The target is the ethyl tert-butyl ether degradation protein EthD from Pseudomonadota, possibly just one domain of it.

Target sequence: MEKIATGATHDDPTVTFYVIYTGGPDARFDRNWYVDHHLPLVMKSWSKYGLESVAALFRSGEQNGTQVICECNFRDMAAVHAAFDSPEAAAVMADVIHFTELMPQRLRVVPI

Starting antibody Fv, numbered sequentially along each chain: VH: QVQLVQSGAEVKKPGSSVKVSCKASGYTFDDYSINWVRQAPGQGLEWMGRVRGYSGSADYAEKFKKRVTITADKSTSTAYMELSSLRSEDTAVYYCARIDLFDLNSDYWGQGTLVTVSS VL: EIVLTQSPDFQSVTPKEKVTITCSANSAVDFVYWYQQKPDQSPKLWVHGLGFRGSGVPSRFSGSGSGTDFTLTINSLEAEDAATYYCHHYHAGILTFGGGTKVEIK

Modelled complex:
Amino acid sequence: MEKIATGATHDDPTVTFYVIYTGGPDARFDRNWYVDHHLPLVMKSWSKYGLESVAALFRSGEQNGTQVICECNFRDMAAVHAAFDSPEAAAVMADVIHFTELMPQRLRVVPI
Amino acid sequence: QVQLVQSGAEVKKPGSSVKVSCKASGYTFDDYSINWVRQAPGQGLEWMGRVRGYSGSADYAEKFKKRVTITADKSTSTAYMELSSLRSEDTAVYYCARIDLFDLNSDYWGQGTLVTVSS
Amino acid sequence: EIVLTQSPDFQSVTPKEKVTITCSANSAVDFVYWYQQKPDQSPKLWVHGLGFRGSGVPSRFSGSGSGTDFTLTINSLEAEDAATYYCHHYHAGILTFGGGTKVEIK
């Protein structure tokens, strides 16, 4: 079983942030722009700094509160800082108005 | 919820040093940076530098690079700014602030610490 | 190095009238933030240059602009809006502030 020899790697766990958008169910959020333009822009901008994946989660139902969640996985915390401090970061943030007027909020999550 | 509470006002003589503390609460200190901004009486805001909560690494504005040391103690969720070789023009209110490009619902500022440099 | 230049330094404005504050960058930036500061208080994030408003910011405030030129507008000045306003840029880990614009009630 050769897999066990390579599985002895003790990499630090990845760092996951959620970017959340909170508001009413009627707040403008252009899902097509988000998925087709914004998320590709994020990957293009930050993959070189260690961003590994992004995924969009849209709320089911019509209640106030969290409407959209983006799951962002980075290699480590150093990658997070490199991405957020990058020259590309301002352009990523500037694209937000193209899909919503809800202000993003980020939070770190950890698996159980 | 999020609070940044700074140490009290100080009166210093020229040539001495001052160290201002900034105690953070209401969030995970490691996930954000703390910035230091000063404001001389009747003047505008001037960024001095920042420290990353996770790593303790710091960046400095060029104007202050030779005289300022910014540190973090994540076991106490506290950032520090030490300014050495004080001069009268260093008389200012010194703020710590959590400013983040991707968390714009609010940023958070300490109450400010007045440092007076007088001979 | 980004330098932000605000204009005017000072305005005295009749209540209910429009206030316009400008912020010019020495090279193109994607956006600026706007801070409000009242005497003896910490600055508060007030308006994002792309039109976002901070928590509790009245709809009479708006930000606009692109490239090198940005504007903060108060479309009908209220007494509580008397303050100093700073534009601010965050790029590649560097923070830059404009010189400030003080707004008073005439």

All structures and outcomes here come from computer prediction, so real binding may differ.

## Heavy L104F, light F52W

With heavy L104F/light F52W in place, the target is predicted to be engaged better than by the starting design. In CDR-L2, W52 keeps target V96 and M103, trades I97 for M93, L102 and P104, and hydrogen bonds to the E101 backbone. Tryptophan offers a broader ring and an NH donor, which plausibly suits this junction of helix and loop. In CDR-H3, F104 keeps target M103 but loses M93 and a backbone hydrogen bond to P104. Their contributions can't be separated, and both enter the baseline.

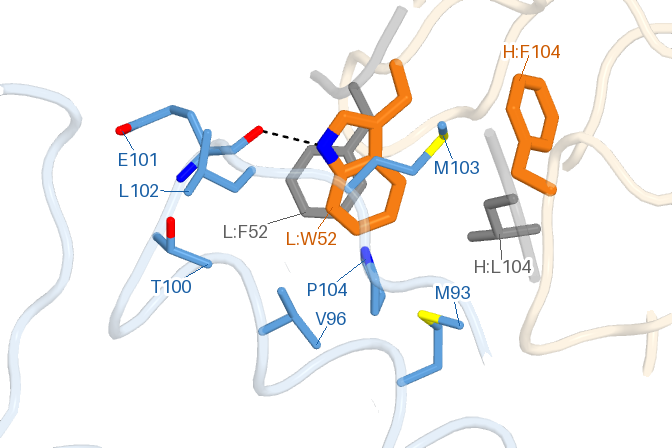
Light F52W and heavy L104F near target M93, V96 and E101 to P104, with old side chains gray, new ones orange and target residues blue. Each close-up shows one of several predicted models, with close polar atoms joined by dashes; some don't hold up in repeat predictions, and the text doesn't count them.

## Light A92V

I'd call light A92V a predicted loser for binding. Alanine and valine at this CDR-L3 position both rest against target P87, so the contacts don't explain the drop. Light A92 stays.

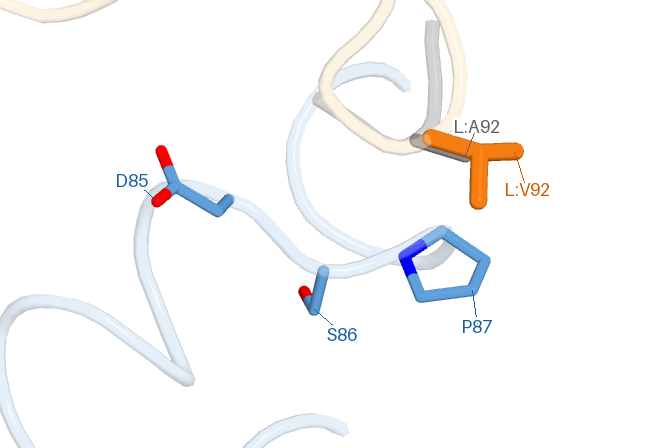
Light A92V beside target D85, S86 and P87.

## Light D30Y/H91Y

Light D30Y/H91Y improves predicted affinity. In CDR-L1, Y30 covers target A91 as well as the A90 and A94 that aspartate touched. These helical alanines offer a charge no partner, so a ring seems the better match. Light Y91 settles against target P87, where histidine had no stable contact, although light Y90 loses a hydrogen bond to the target F84 backbone. Both mutations carry forward.

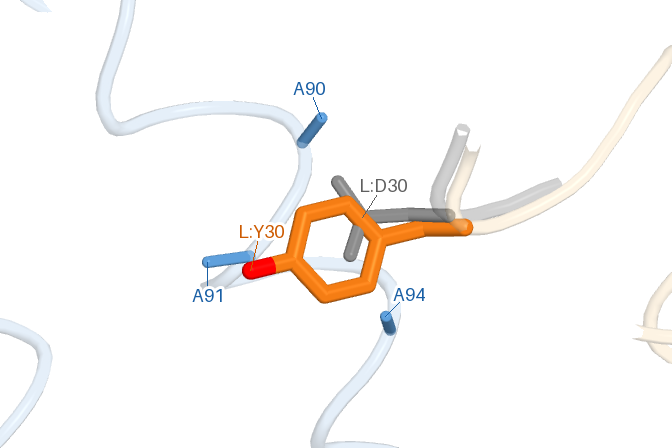
Light D30Y beside target A90, A91 and A94.

## Heavy D31G

Following heavy D31G, the antibody is expected to bind more weakly. This CDR-H1 aspartate lies against target M77 and forms a salt bridge with R108, whereas glycine only grazes M77, H81 and R106. Losing the charge pair and packing is the likely cost, so heavy D31 stays.

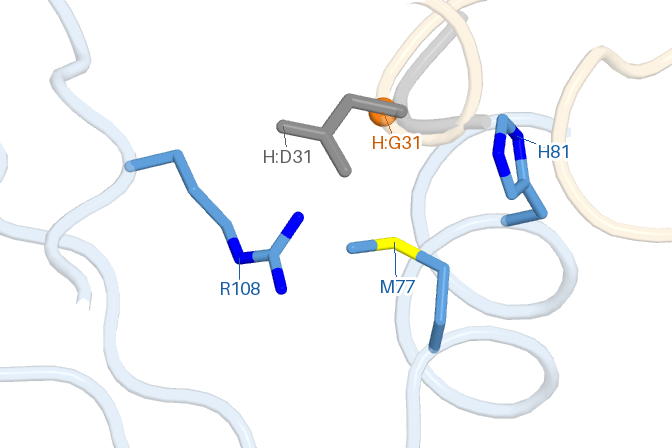
Heavy D31G with target M77, H81 and R108.

## Light G93F

Light G93F is worth a look because it impairs modelled binding. The CDR-L3 glycine makes a backbone-to-backbone hydrogen bond with target D85, and phenylalanine replaces that with simple packing. A side chain may keep the backbones from meeting properly. The baseline keeps glycine.

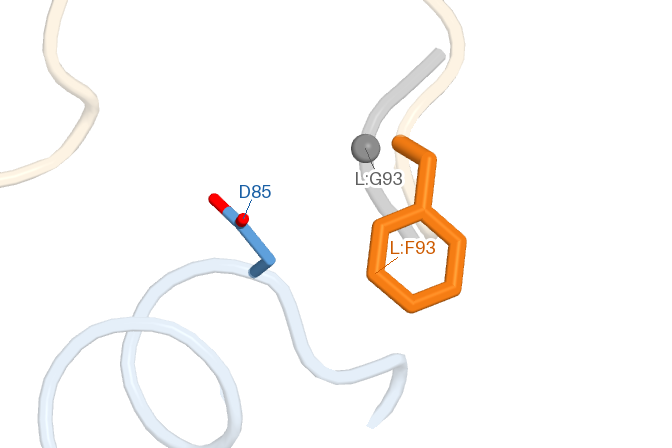
Light G93F beside target D85.

## Light Y30D/F31P

With light Y30D/F31P, predicted engagement is far worse than the baseline's. D30 only skims target A90 and A94, while P31 touches both but loses M93. Light L50 also loses target M93. Stripping both rings from CDR-L1 probably leaves the helix poorly covered, and proline may distort the loop. Neither is kept.

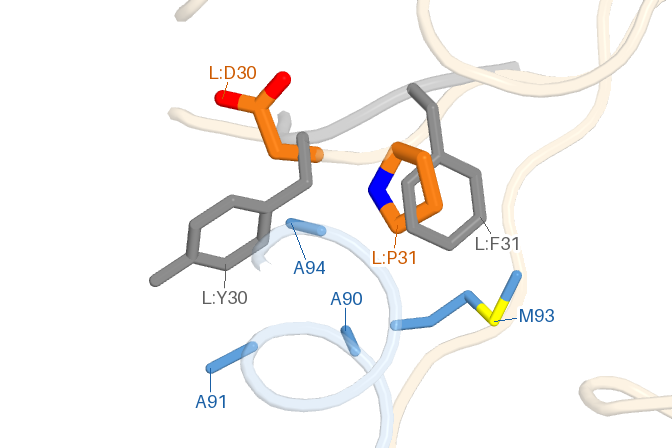
Light Y30D/F31P with target A90, A91, M93 and A94.

## Heavy R52H

I'd call heavy R52H neutral for predicted binding. In CDR-H2, arginine lies against target H81 and forms a salt bridge with D85. Histidine keeps the packing and hydrogen bonds to both, which suggests that a full positive charge is unnecessary here. The baseline is unchanged.

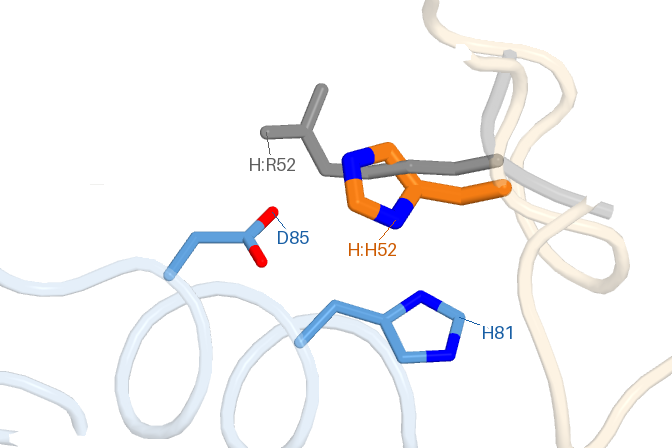
Heavy R52H with target H81 and D85.

## Heavy S33A/F104V

Heavy S33A/F104V weakens computed affinity. Alanine gives up the serine's faint touch on target H81 in CDR-H1, and valine still meets target M103. The smaller side chain may cover that methionine less well, but the contacts give no clear explanation. Both are dropped.

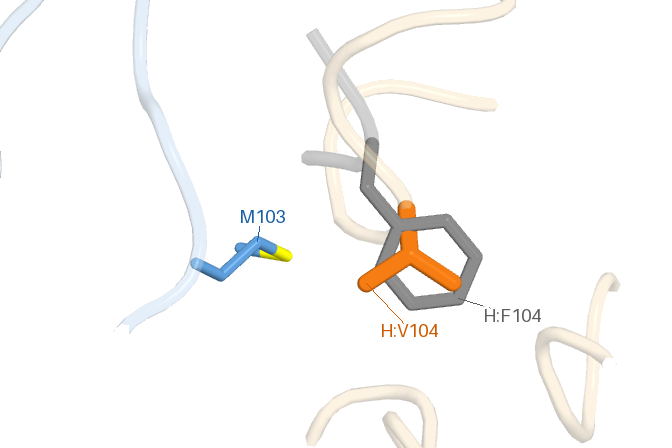
Heavy F104V beside target M103.

## Heavy D31L, light Y30H

Following heavy D31L/light Y30H, binding is predicted to be much weaker. Heavy L31 touches target F17, M77 and R108 but cannot form the salt bridge. Light H30 meets the same alanines as tyrosine, with a smaller, more polar ring. The lost charge pair fits the glycine result, though either mutation could contribute. Neither is kept.

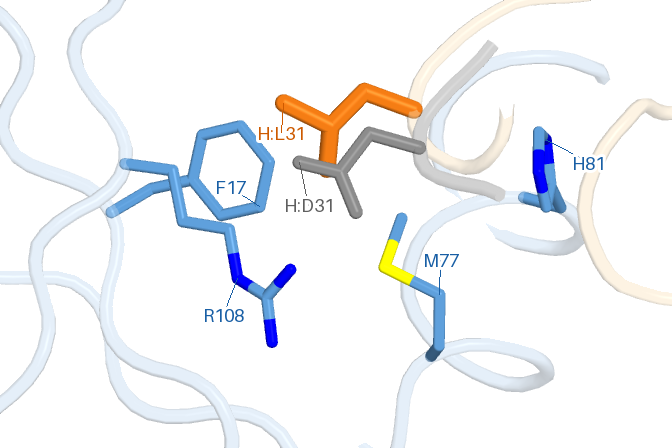
Heavy D31L with target F17, M77, H81 and R108.

## Light Y91H

Light Y91H is interesting because it doesn't move predicted binding. Either ring sits against target P87. Since this reverses half of light D30Y/H91Y at no clear cost, the earlier gain probably came mainly from Y30. Light Y91 remains in the baseline.

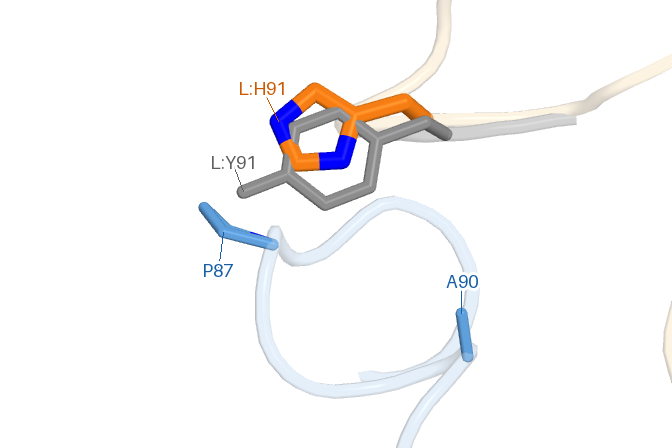
Light Y91H near target P87 and A90.

## Heavy R52Y

With heavy R52Y in place, the model has the target engaged better than by the baseline. Tyrosine still packs against target H81 and swaps the D85 salt bridge for a hydrogen bond. Heavy D59 is no longer close to the like-charged target D85, heavy D31 gains a backbone hydrogen bond to target H81, and light Y91 reaches target A90. Histidine also hydrogen bonded here without a gain, so the benefit may lie in tyrosine's size and these surrounding adjustments. It joins the baseline.

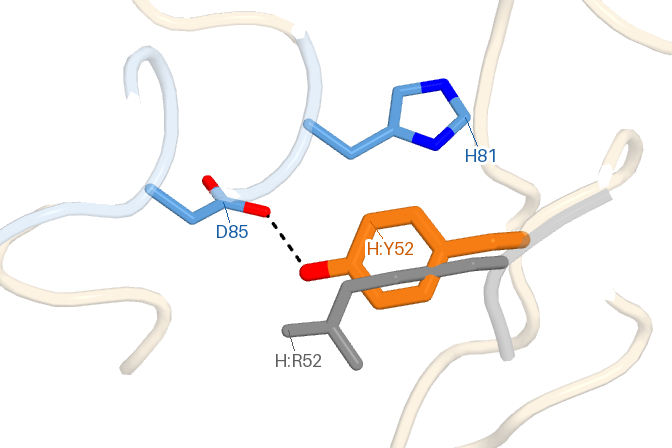
Heavy R52Y with target H81 and D85.

## Heavy F102G, light Y90R

I'd call heavy F102G/light Y90R roughly neutral for computed binding. Heavy F102 nestles among target W46, F84, A89, V92 and M93, while glycine merely brushes M93 and R106. Light R90 loses the tyrosine's packing and hydrogen bond with target D85, and the salt bridge from heavy D100 to target R106 goes too. The contacts don't explain how so much is lost at no apparent cost. The baseline stands.

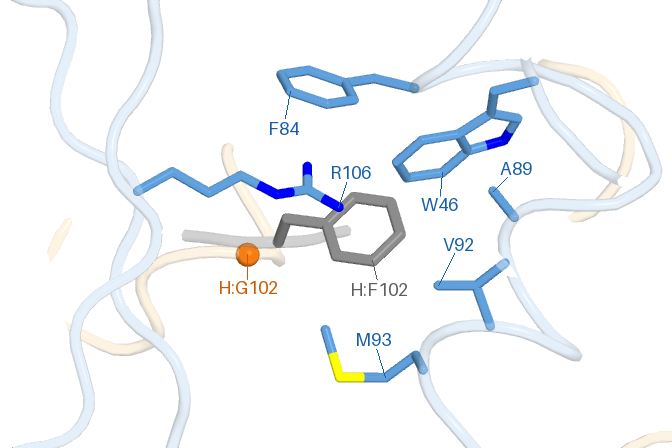
Heavy F102G with target W46, F84, A89, V92, M93 and R106.

## Light Y91W/A92E

Light Y91W/A92E lowers predicted affinity. W91 holds no stable contact where tyrosine met target P87 and A90. E92 still touches P87 but brings a negative charge toward the region of target D85, which heavy D59 also approaches again. Poor fit or repulsion could be responsible, and both mutations are dropped.

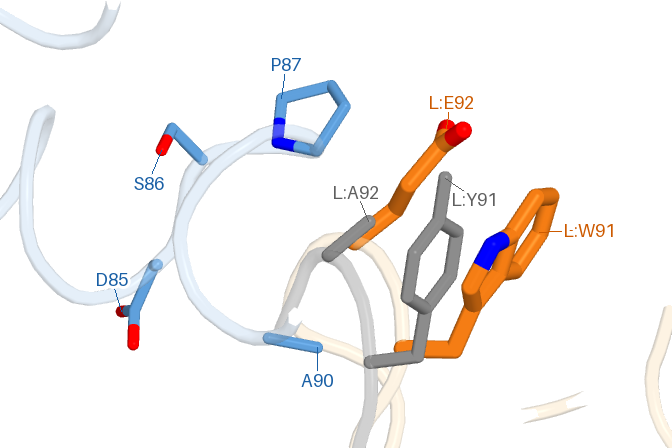
Light Y91W/A92E with target D85, S86, P87 and A90.

## Heavy L101Y/F102A

Following heavy L101Y/F102A, the model expects weaker binding. Y101 loses target A89 and hardly reaches M93, while A102 leaves the hydrophobic cluster and touches R106. It's tempting to blame the missing phenylalanine, but the variant with glycine there held level, so L101Y or the combination may matter more. Neither is kept.

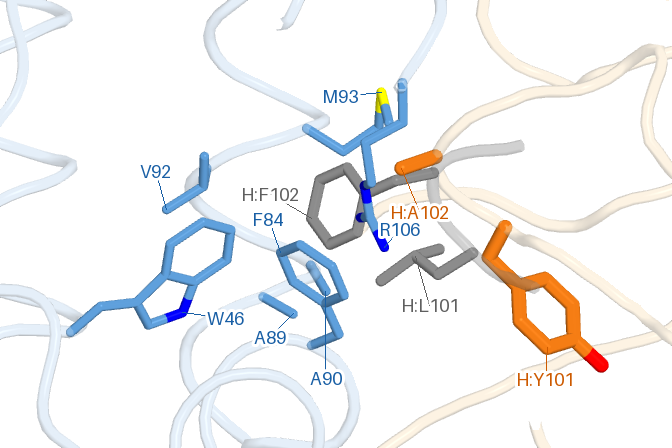
Heavy L101Y/F102A with target W46, F84, A89, A90, V92, M93 and R106.

## Light Y30F/F31W

Light Y30F/F31W deserves a look because it badly impairs predicted binding. The new rings touch the same target residues as the old ones (A90, A91, M93 and A94), and heavy D31 loses its backbone hydrogen bond to target H81. That hardly explains so large a drop, though tryptophan may be too bulky against the helix. The baseline keeps light Y30 and F31.

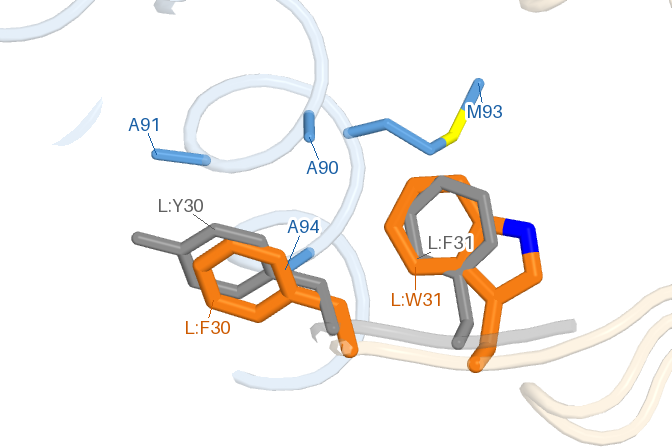
Light Y30F/F31W with target A90, A91, M93 and A94.

## Heavy R50N, light G93S

With heavy R50N/light G93S, modelled engagement is worse than the baseline's. In CDR-H2, asparagine loses the arginine's marginal contact with target D85. Light S93 touches D85 but, like phenylalanine before it, forfeits the backbone hydrogen bond. That hints that even a small side chain is unwelcome, although serine isn't tested alone. Both are dropped.

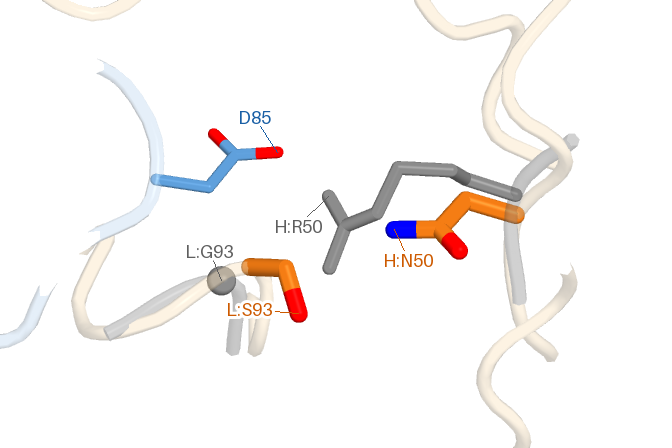
Heavy R50N and light G93S near target D85.

## Light F31S

I'd call light F31S a heavy loser for predicted binding. Phenylalanine covers target A90, M93 and A94, whereas serine makes no lasting contact. Light L50 also loses target M93, and heavy D31 loses M77 and its bond to H81. As a lone mutation, this is good evidence that the ring helps seat the whole Fv. Light F31 stays.

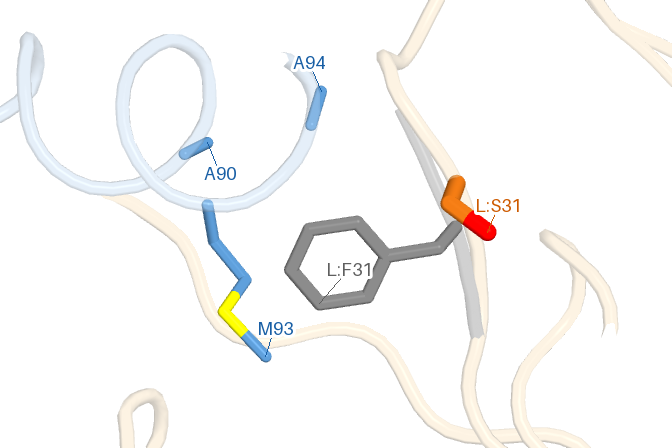
Light F31S with target A90, M93 and A94.

## Light W52V/Y91L

Light W52V/Y91L sharply weakens computed affinity. V52 retains only target M103, giving up the tryptophan's broad packing and its hydrogen bond to the E101 backbone. L91 just grazes target P87 and A90. I suspect the tryptophan matters more, given how much it covered, but the pair can't prove that. Neither is kept.

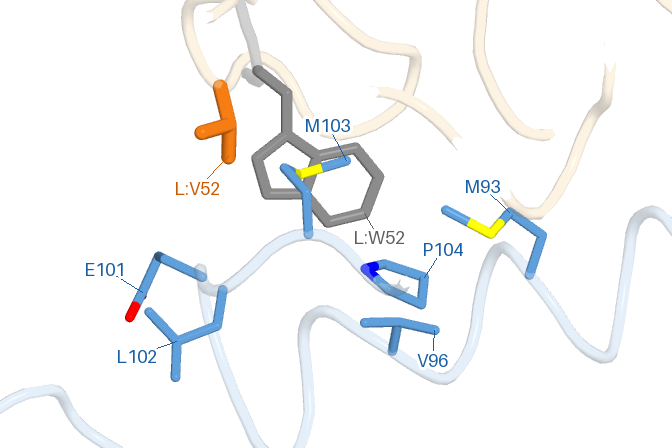
Light W52V with target M93, V96 and E101 to P104.

## The resulting design

The best design carries heavy R52Y/L104F and light D30Y/F52W/H91Y. It is predicted to bind far better than the start, with a confidently modelled interface.

Final sequence: VH: QVQLVQSGAEVKKPGSSVKVSCKASGYTFDDYSINWVRQAPGQGLEWMGRVYGYSGSADYAEKFKKRVTITADKSTSTAYMELSSLRSEDTAVYYCARIDLFDFNSDYWGQGTLVTVSS VL: EIVLTQSPDFQSVTPKEKVTITCSANSAVYFVYWYQQKPDQSPKLWVHGLGWRGSGVPSRFSGSGSGTDFTLTINSLEAEDAATYYCHHYYAGILTFGGGTKVEIK

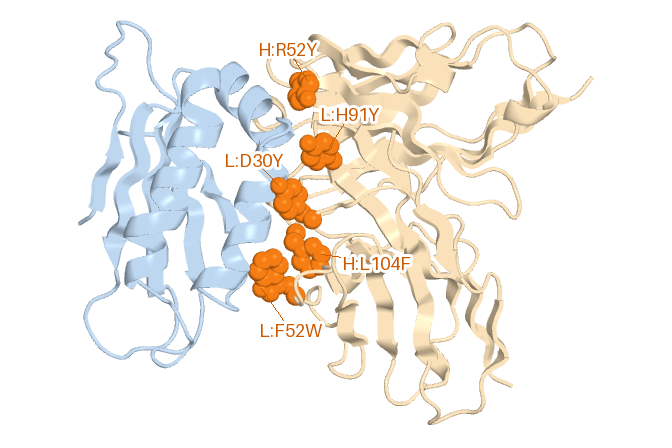
The final complex, with the target pale blue, the antibody pale orange and side chains that differ from the start as orange spheres.

## What this target wants

The predictions favor aromatic cover on the target's A90 to V96 helix and the loop after it: tyrosine at light 30, phenylalanine at light 31, and tryptophan at light 52, which also bonds to the target E101 backbone. Aromatic character alone isn't enough, as light Y30F/F31W shows.

On the polar side, they favor aspartate at heavy 31 for target R108, tyrosine at heavy 52 for target H81 and D85, and glycine at light 93 for the D85 backbone. Near target P87, light 91 accepts tyrosine or histidine, and light 92 does best as alanine.

Heavy L101, F102 and F104 supply hydrophobic packing, though their individual importance is unresolved. The predictions argue against shrinking light F31 or W52, removing the charge at heavy 31, or adding bulk at light 92 and 93.